Scientist: The surface this nanobody covers is a mostly helical face, mixing acidic and nonpolar side chains, on a winged helix-turn-helix domain-containing protein from an unclassified Halobaculum.

The target, possibly one domain of that protein, is: MPETTQNRWEEEDMKRQRLSEPSGWLHLTSNDHAQLLVDALIDGYPDSFNKTELADFAGVSRDTVYDHIELLEELDVAEDVNRGKQTRYRFDPDSDVSDAILAVDAAVQSAQEMDENC

The starting binder is: QVQLQESGGGLVQAGGSLRLSCAASGRKARRYSVGWFRKAPGKEREFVAAINLLGDITYYADSVKGRFAFSRDNAKNTVYLQMNSLKPEDTAVYYCVASLRVLRDPEDEKLYHYWGQGTQVTVSS

The predicted pose of the binder on its target:
Amino acid sequence: MPETTQNRWEEEDMKRQRLSEPSGWLHLTSNDHAQLLVDALIDGYPDSFNKTELADFAGVSRDTVYDHIELLEELDVAEDVNRGKQTRYRFDPDSDVSDAILAVDAAVQSAQEMDENC
Amino acid sequence: QVQLQESGGGLVQAGGSLRLSCAASGRKARRYSVGWFRKAPGKEREFVAAINLLGDITYYADSVKGRFAFSRDNAKNTVYLQMNSLKPEDTAVYYCVASLRVLRDPEDEKLYHYWGQGTQVTVSS
């Protein structure tokens, strides 16, 4: 059988090209369900959650938590706080990624409030 | 991670004034939404005032409007609550509170991530 040579430039639309080697922005923001987990972690701070509790609080499935929680830990957005017992997760407000998320959150809400007041 | 230190409480006669301060220590580069709640004996904790982290928009409970003034000194990471025309009903422990987020509902205690130890204000007849 002839080996199929994939020409990424011929086969991919621009969406696929951007997601194949994502920028830091796309790495963080490209999954809607991961963003719900981030929102819930911020809202719940300083409380911690196991995966089931986090799924319920974020309004997502447990599979969504399983699929995305490791990324959030890699980014230092979430931290594991139950060292060797039942794993529990909490927002980590001290990381550089978390600082940036909070800054974007504040800026977006400020812009929306200015629009509403006009 | 963030510590809130209240000061300026004390005993004052009705009609008098006090100025509460709240200093935040911790991550220096981040601004917070900051507020005050108070707890009087036999009453539920209630919202007093807040200032949002962006735009410096201030909010007051109806019971303190016109008598209390909230301000922020960004250079010192400190907020002040000027309390004038004090009444015996203002007697309470006053808690400085802070949120990592812009406040969508400043009266909702769940939106505040950090709570100070409290400072006593006593207004005598």
């Amino acid at each position: 059988m002839p080996e199929t040579t994939q020409n990424r430039w011929e086969e991919e639309d621009m969406k696929r090209q951007r997601l194949s080697e994502p920028s830091g922005w796309l790495h963080l923001t490209s999954n809607d369900h991961a963003q719900l987990l981030v929102d819930a972690l911020i809202d719940g701070y300083p409380d911690s959650f196991n995966k089931t509790e986090l799924a319920d609080f974020a309004g997502v499935s447990r599979d969504t938590v399983y699929d995305h929680i490791e990324l959030l830990e890699e980014l230092d957005v979430a931290e594991d706080v139950n060292r060797g017992k039942q794993t529990r997760y909490r927002f980590d407000p001290d990381s550089d990624v978390s600082d940036a998320i909070l800054a974007v959150d504040a800026a977006v809400q400020s812009a929306q409030e200015m629009d509403e007041n006009c | 991670q963030v510590q809130l230190q209240e000061s300026g409480g004390g005993l004052v006669q009705a009609g008098g004034s006090l100025r509460l301060s709240c200093a935040a220590s911790g991550r220096k580069a981040r601004r917070y939404s900051v507020g005050w709640f108070r707890k009087a004996p036999g009453k539920e904790r209630e919202f007093v005032a807040a200032i949002n982290l962006l735009g410096d928009i201030t909010y007051y409970a109806d019971s303190v409007k016109g008598r209390f003034a909230f301000s922020r000194d960004n250079a010192k990471n400190t907020v002040y609550l000027q309390m004038n025309s004090l009444k015996p009903e203002d007697t309470a422990v006053y808690y400085c509170v802070a949120s990592l987020r812009v406040l969508r509902d400043p009266e909702d205690e769940k939106l505040y991530h950090y709570w100070g130890q409290g400072t006593q204000v006593t207004v005598s007849s």

How do they meet?

Colleague: All structures and binding changes here come from computer predictions, not laboratory measurements. Numbering runs sequentially along each chain, without an antibody scheme. In the binder's CDR3 loop, Leu100 rests against target Tyr45, Phe91 and Leu102, while Arg101 forms salt bridges with target Asp39, Asp43 and Asp105. CDR1 reaches target Pro93, Asp94 and Asp99, and CDR2 covers target Ala106 and Ser110. Each trial builds on the best design so far, the reference.

Scientist: What does the substitution L100F do in CDR3?

Colleague: It is predicted to stabilize the complex, and becomes the reference. Binder Phe100 keeps leucine's contacts and adds target Pro93, so the larger ring plausibly covers this nonpolar patch more fully. Binder Arg101 also gains a hydrogen bond to the backbone of target Asp39.

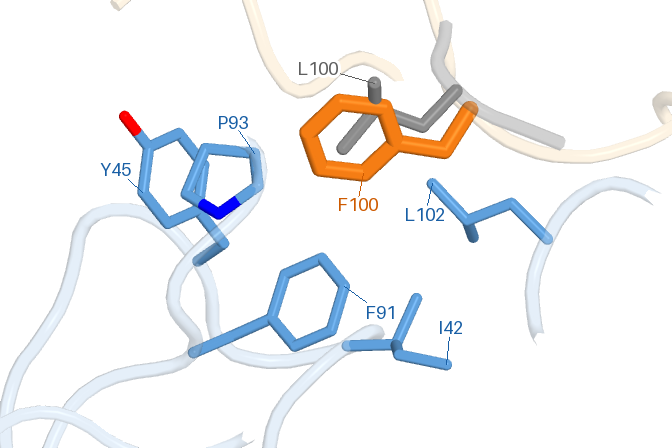
L100F is shown with the old side chain gray, the new one orange, and target residues including Tyr45, Phe91, Pro93 and Leu102 blue. In every panel, a dashed line is a polar contact in that particular model; some don't hold up in repeat predictions, and the text doesn't count them.

Scientist: What about R30S in CDR1, with V102H and R104L in CDR3?

Colleague: Together they are predicted to destabilize the complex, so the reference stands. Binder Ser30 loses arginine's salt bridge to target Asp99 and hydrogen bond to the Pro93 backbone. Binder His102 gains a hydrogen bond to target Glu113, while Leu104 only grazes target Gln109. The CDR1 losses may outweigh that gain.

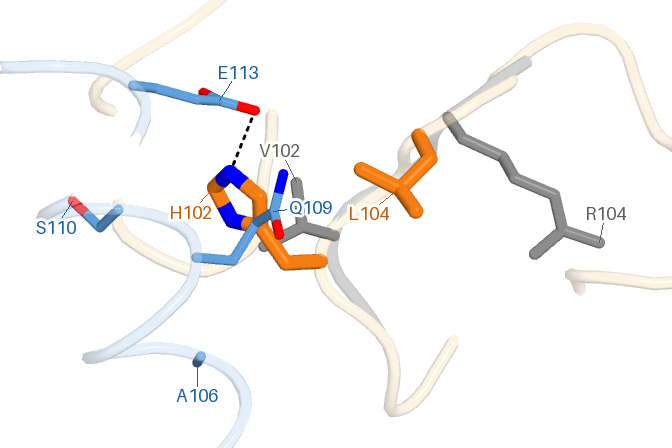
V102H and R104L appear with target Ala106, Gln109, Ser110 and Glu113.

Scientist: And R101Y with Y114V, both in CDR3?

Colleague: The pair is predicted to destabilize the complex greatly and is dropped. No reliable binding arrangement emerges, so I can only reason from the old contacts. Tyrosine cannot replace the charge of binder Arg101 among the target's aspartates, and valine offers less surface than binder Tyr114 for target Tyr45.

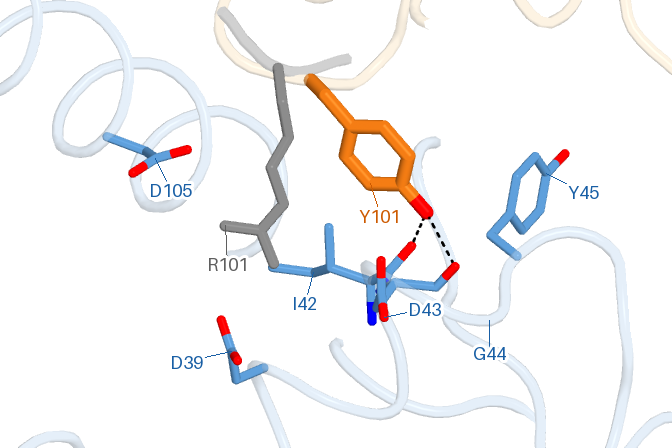
R101Y appears with target Asp39, Ile42, Asp43 and Asp105.

Scientist: How does N52K in CDR2 fare alongside F100M and V102H?

Colleague: This combination is predicted to stabilize the complex, and all three carry forward. Binder Lys52 forms a salt bridge with target Glu113, where asparagine has no lasting contact. Binder His102 hydrogen-bonds to the same glutamate and extends valine's packing from target Gln109 to Ala106 and Ser110. Flexible Met100 in the binder keeps phenylalanine's partners. Engaging the glutamate is a plausible reason, though no substitution is isolated.

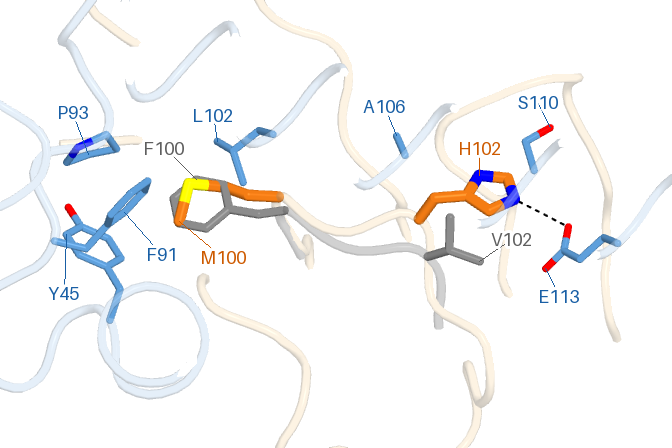
F100M and V102H appear with target Tyr45, Phe91, Leu102, Ser110 and Glu113.

Scientist: What follows from K28Q in CDR1, plus K52T and Y114W?

Colleague: They are predicted to destabilize the complex and are not kept. Binder Lys28 pairs with target Asp96 and Asp99, and binder Lys52 with target Glu113, but neither neutral replacement holds a contact. Binder Trp114 still lies against target Tyr45. Other contacts form, including a salt bridge from binder Arg27 to target Asp99, apparently without making up for the lysines.

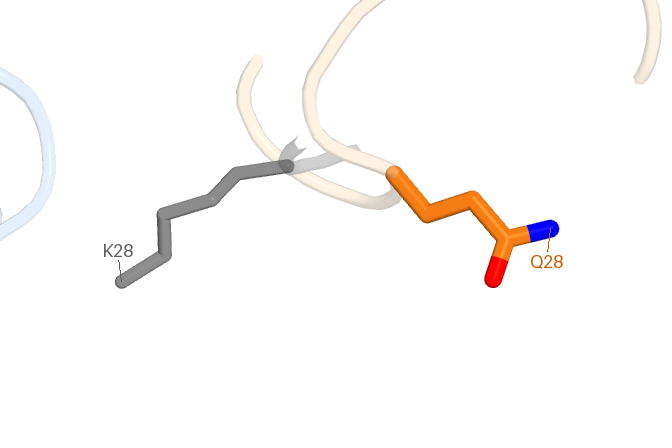
K28Q is shown with the old binder laid onto the new pose.

Scientist: Suppose CDR1 takes R27Y and R30F, together with K52N in CDR2?

Colleague: That is predicted to destabilize the complex severely, leaving the reference in place. The substitutions remove salt bridges to target Asp94, Asp99 and Glu113, respectively. In the binder, Tyr27 and Asn52 merely brush the target, and Phe30 finds no steady partner. These neutral groups seem poor substitutes for positive charges facing carboxylates.

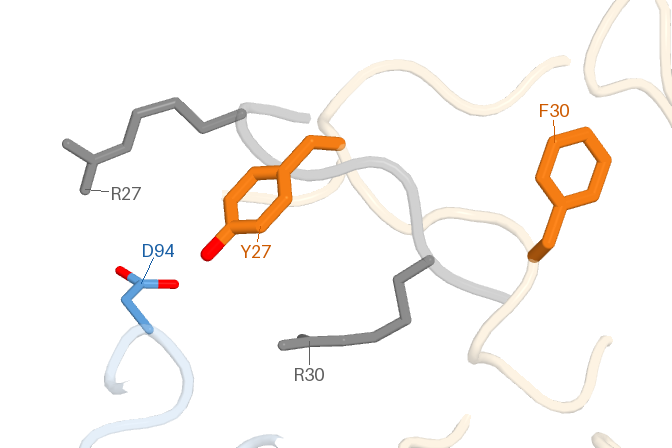
R30F and R27Y appear with target Asp94, the old binder overlaid on the new pose.

Scientist: What does R30S do alone?

Colleague: It is predicted to destabilize the complex strongly and is set aside. Short, neutral serine loses arginine's links to target Asp99 and the Pro93 backbone. Binder Lys28 also lets go of target Asp94 and Asp96, suggesting that the arginine helps position CDR1 in this reference.

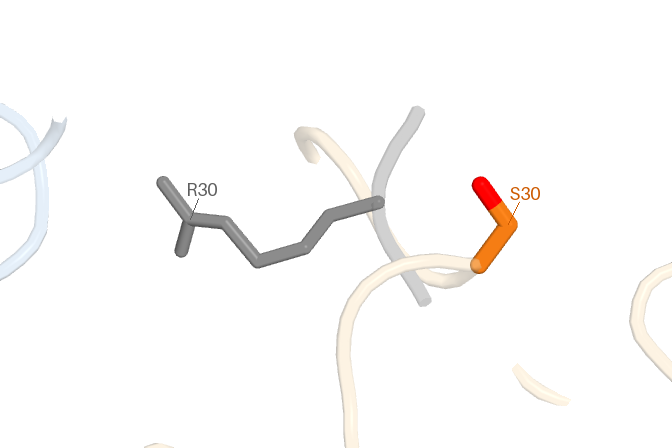
R30S is shown with the old binder superimposed on the new pose.

Scientist: How about I57G in CDR2, with H113M and Y114F in CDR3?

Colleague: These are predicted to destabilize the complex sharply, and none is retained. In the reference, binder His113 hydrogen-bonds to the backbone of target Ile42 and, like binder Tyr114, leans on target Tyr45. Binder Ile57 hardly reaches target Glu113. Methionine cannot donate histidine's hydrogen bond, which may matter, but the variant's placement is too uncertain to read new contacts.

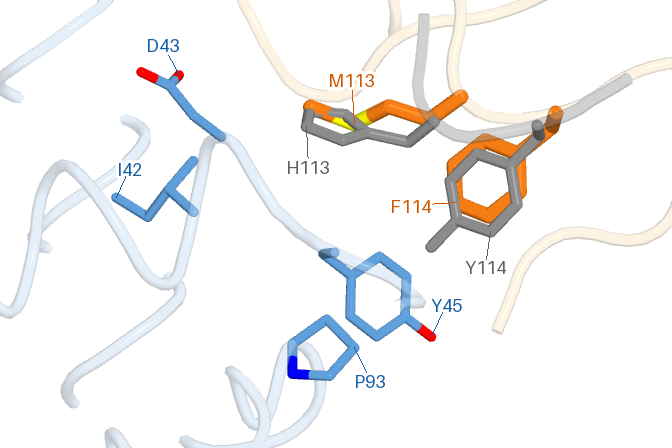
H113M and Y114F appear with target Ile42, Asp43, Tyr45 and Pro93.

Scientist: And L103M, R104Y and H113Y, all within CDR3?

Colleague: The set is predicted to destabilize the complex greatly, so the reference holds. Again there is no trustworthy pose. Binder Leu103 and Arg104 only skim the target around Gln109, making the loss of binder His113 a reasonable suspect, though this trial cannot separate them.

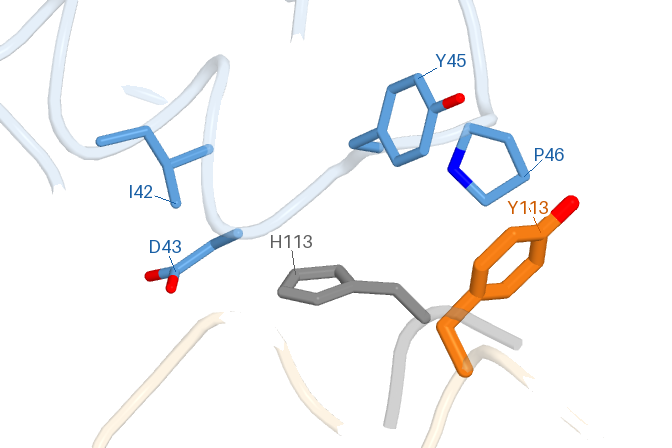
H113Y appears with target Ile42, Asp43, Tyr45 and Pro46.

Scientist: What happens when R30S comes with G55N in CDR2?

Colleague: The pair is predicted to stabilize the complex and becomes the reference. Binder Asn55 hydrogen-bonds to target Ser110 and Glu113, where glycine has no side chain to offer. Binder Ser30 still lacks a steady contact, but binder Arg27 and Arg31 now form salt bridges with target Asp99. Since R30S alone fares badly against the same reference, G55N makes the difference here, perhaps through both its own bonds and a resettling of CDR1.

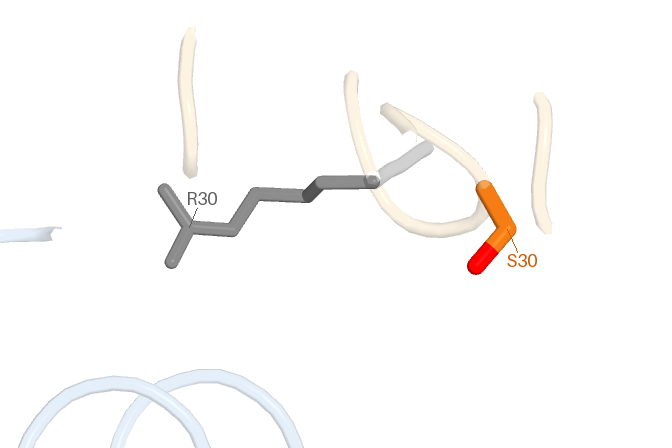
R30S is drawn with the old binder laid over the new pose.

Scientist: What of R31I and S33T in CDR1, with L54V in CDR2?

Colleague: They are predicted to stabilize the complex, and all join the reference. The substituted residues do not explain it directly. Binder Ile31 gives up arginine's bonds to target Asp99 and its packing, position 33 stays out of contact, and Val54 touches target Ala106 less than leucine does. However, binder Ser30 now hydrogen-bonds to target Asp99, and both it and binder Tyr32 settle against target Leu102. The benefit may lie in how the loop sits.

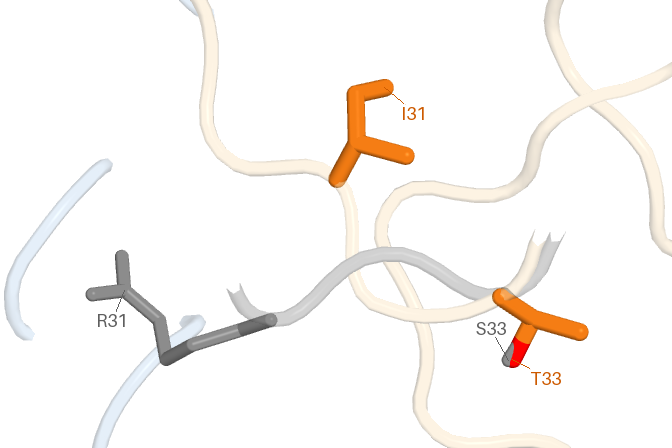
R31I and S33T are shown with the old binder overlaid on the new pose.

Scientist: How do M100L, H102V and R104L fare in CDR3?

Colleague: The prediction is that they destabilize the complex, so they are discarded. Binder Leu100 trades target Tyr45 for Pro93, and binder Leu104 has less contact with target Gln109 than arginine does. Binder Val102 cannot make histidine's hydrogen bond to target Glu113, and binder Asn55 loses its bond to target Ser110. A thinner polar network may be the cost.

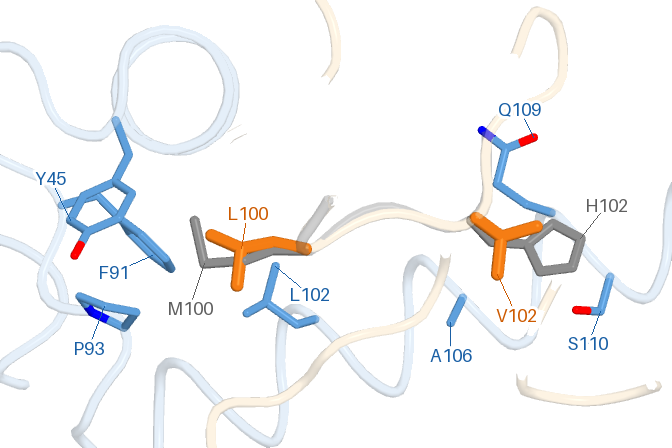
M100L and H102V appear with target Tyr45, Phe91, Pro93, Ala106 and Gln109.

Scientist: And S30R combined with M100F and R104L?

Colleague: That trial is predicted to destabilize the complex strongly, and the reference stays. The contacts offer little explanation. Binder Arg30 makes a salt bridge with target Asp99, though it loses serine's contact with target Leu102, and binder Phe100 and Leu104 both touch more of the target. Residues favored in an earlier design need not suit this one.

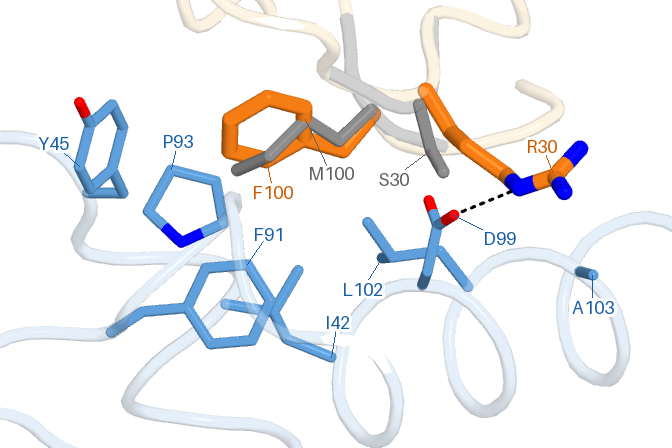
M100F and S30R appear with target Ile42, Tyr45, Phe91, Asp99 and Leu102.

Scientist: What does H113Y do by itself?

Colleague: Alone, it is predicted to destabilize the complex severely and is rejected. Binder Tyr113 lies against target Tyr45 and Pro46 but loses histidine's hydrogen bond to the Ile42 backbone. Extra aromatic packing apparently cannot replace a compact ring with a well-placed donor.

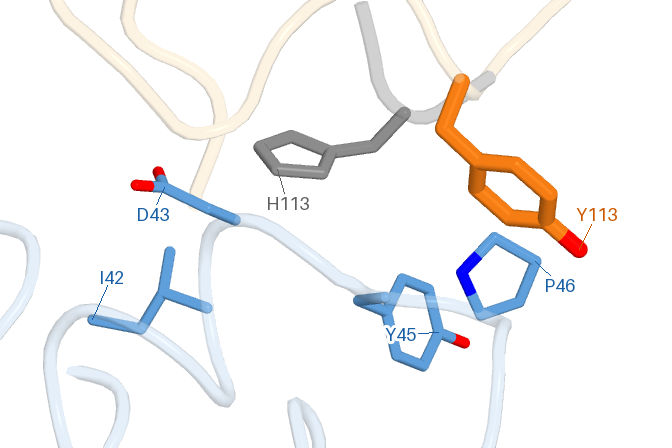
H113Y is shown beside target Ile42, Asp43, Tyr45 and Pro46.

Scientist: What comes of S30G in CDR1, with R101K and Y114E in CDR3?

Colleague: Taken together, they are predicted to destabilize the complex greatly, and none carries forward. The variant cannot be placed reliably, so only the old contacts offer clues. Glycine lacks the hydroxyl that binder Ser30 can offer target Asp99. Lysine keeps the charge of binder Arg101 but may not span the target's aspartates as its broad guanidinium group does. Glutamate replaces the ring of binder Tyr114, which rests on target Tyr45, with a negative charge near an already acidic surface.

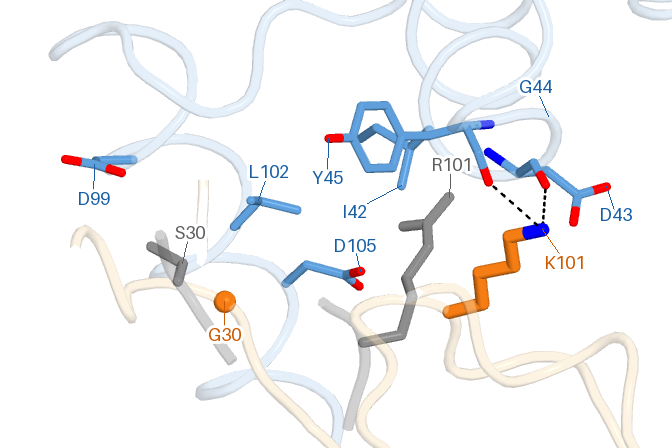
R101K and S30G appear with target Ile42, Asp43, Asp99, Leu102 and Asp105.

Scientist: And R27S in CDR1?

Colleague: It is predicted to leave stability essentially unchanged, so the reference keeps Arg27. Serine hydrogen-bonds to target Asp94 in place of the salt bridge, and binder Ala29 gains contact with target Pro93. A small polar residue seems sufficient here.

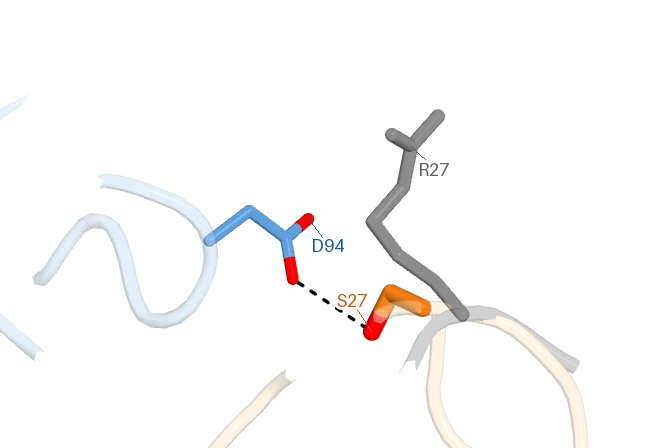
R27S is shown beside target Asp94.

Scientist: How does I57A in CDR2 fare with H113D in CDR3?

Colleague: The two are predicted to destabilize the complex sharply, so the reference remains. Binder Ala57 no longer reaches target Glu113 as isoleucine does, and binder Asn55 loses its hydrogen bond to that glutamate. Binder Asp113 gives up histidine's bond to the target Ile42 backbone and scarcely meets target Tyr45. Its charge may also be unwelcome near target Asp43.

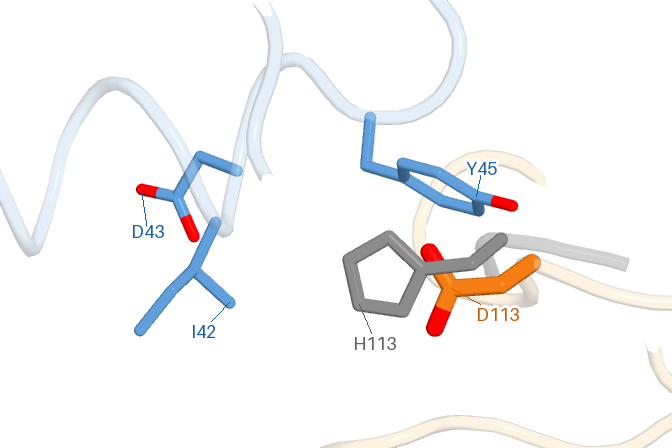
H113D appears with target Ile42, Asp43 and Tyr45.

Scientist: Which design is best overall?

Colleague: It is the current reference, carrying R30S, R31I, S33T, N52K, L54V, G55N, L100M and V102H. Together these are predicted to stabilize the complex greatly relative to the start, with a confidently modelled interface.

Its sequence is: QVQLQESGGGLVQAGGSLRLSCAASGRKASIYTVGWFRKAPGKEREFVAAIKLVNDITYYADSVKGRFAFSRDNAKNTVYLQMNSLKPEDTAVYYCVASMRHLRDPEDEKLYHYWGQGTQVTVSS

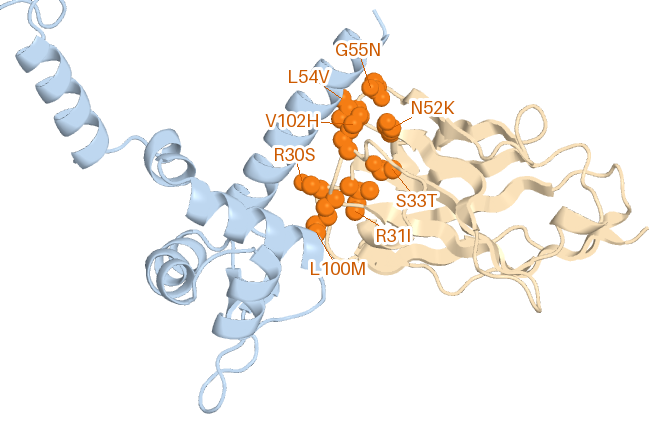
The whole final complex is shown with the target pale blue, the binder pale orange, and side chains that differ from the start as orange spheres.

Scientist: So what does this target want from a binder?

Colleague: The predictions favor an interface anchored by CDR3. That means binder Arg101 among target Asp39, Asp43 and Asp105, and a sizeable nonpolar residue at binder position 100, here methionine, against target Tyr45, Phe91 and Leu102. Binder His113 supplies a hydrogen bond to the target Ile42 backbone and joins binder Tyr114 on target Tyr45. Around target Glu113, they favor positive charge and hydrogen-bond donors, provided by binder Lys52, Asn55 and His102. In CDR1, they favor keeping a polar link to target Asp99, with binder Tyr32 covering the adjacent helix, though whether arginine or serine suits position 30 depends on the rest of the design.

They disfavor replacing binder His113, the clearest case because one substitution isolates it. Combinations that replace binder Arg101, remove partners of target Glu113, or put acidic residues at binder position 113 or 114 also fare poorly. On this surface, added packing seems a poor trade for a well-placed polar bond.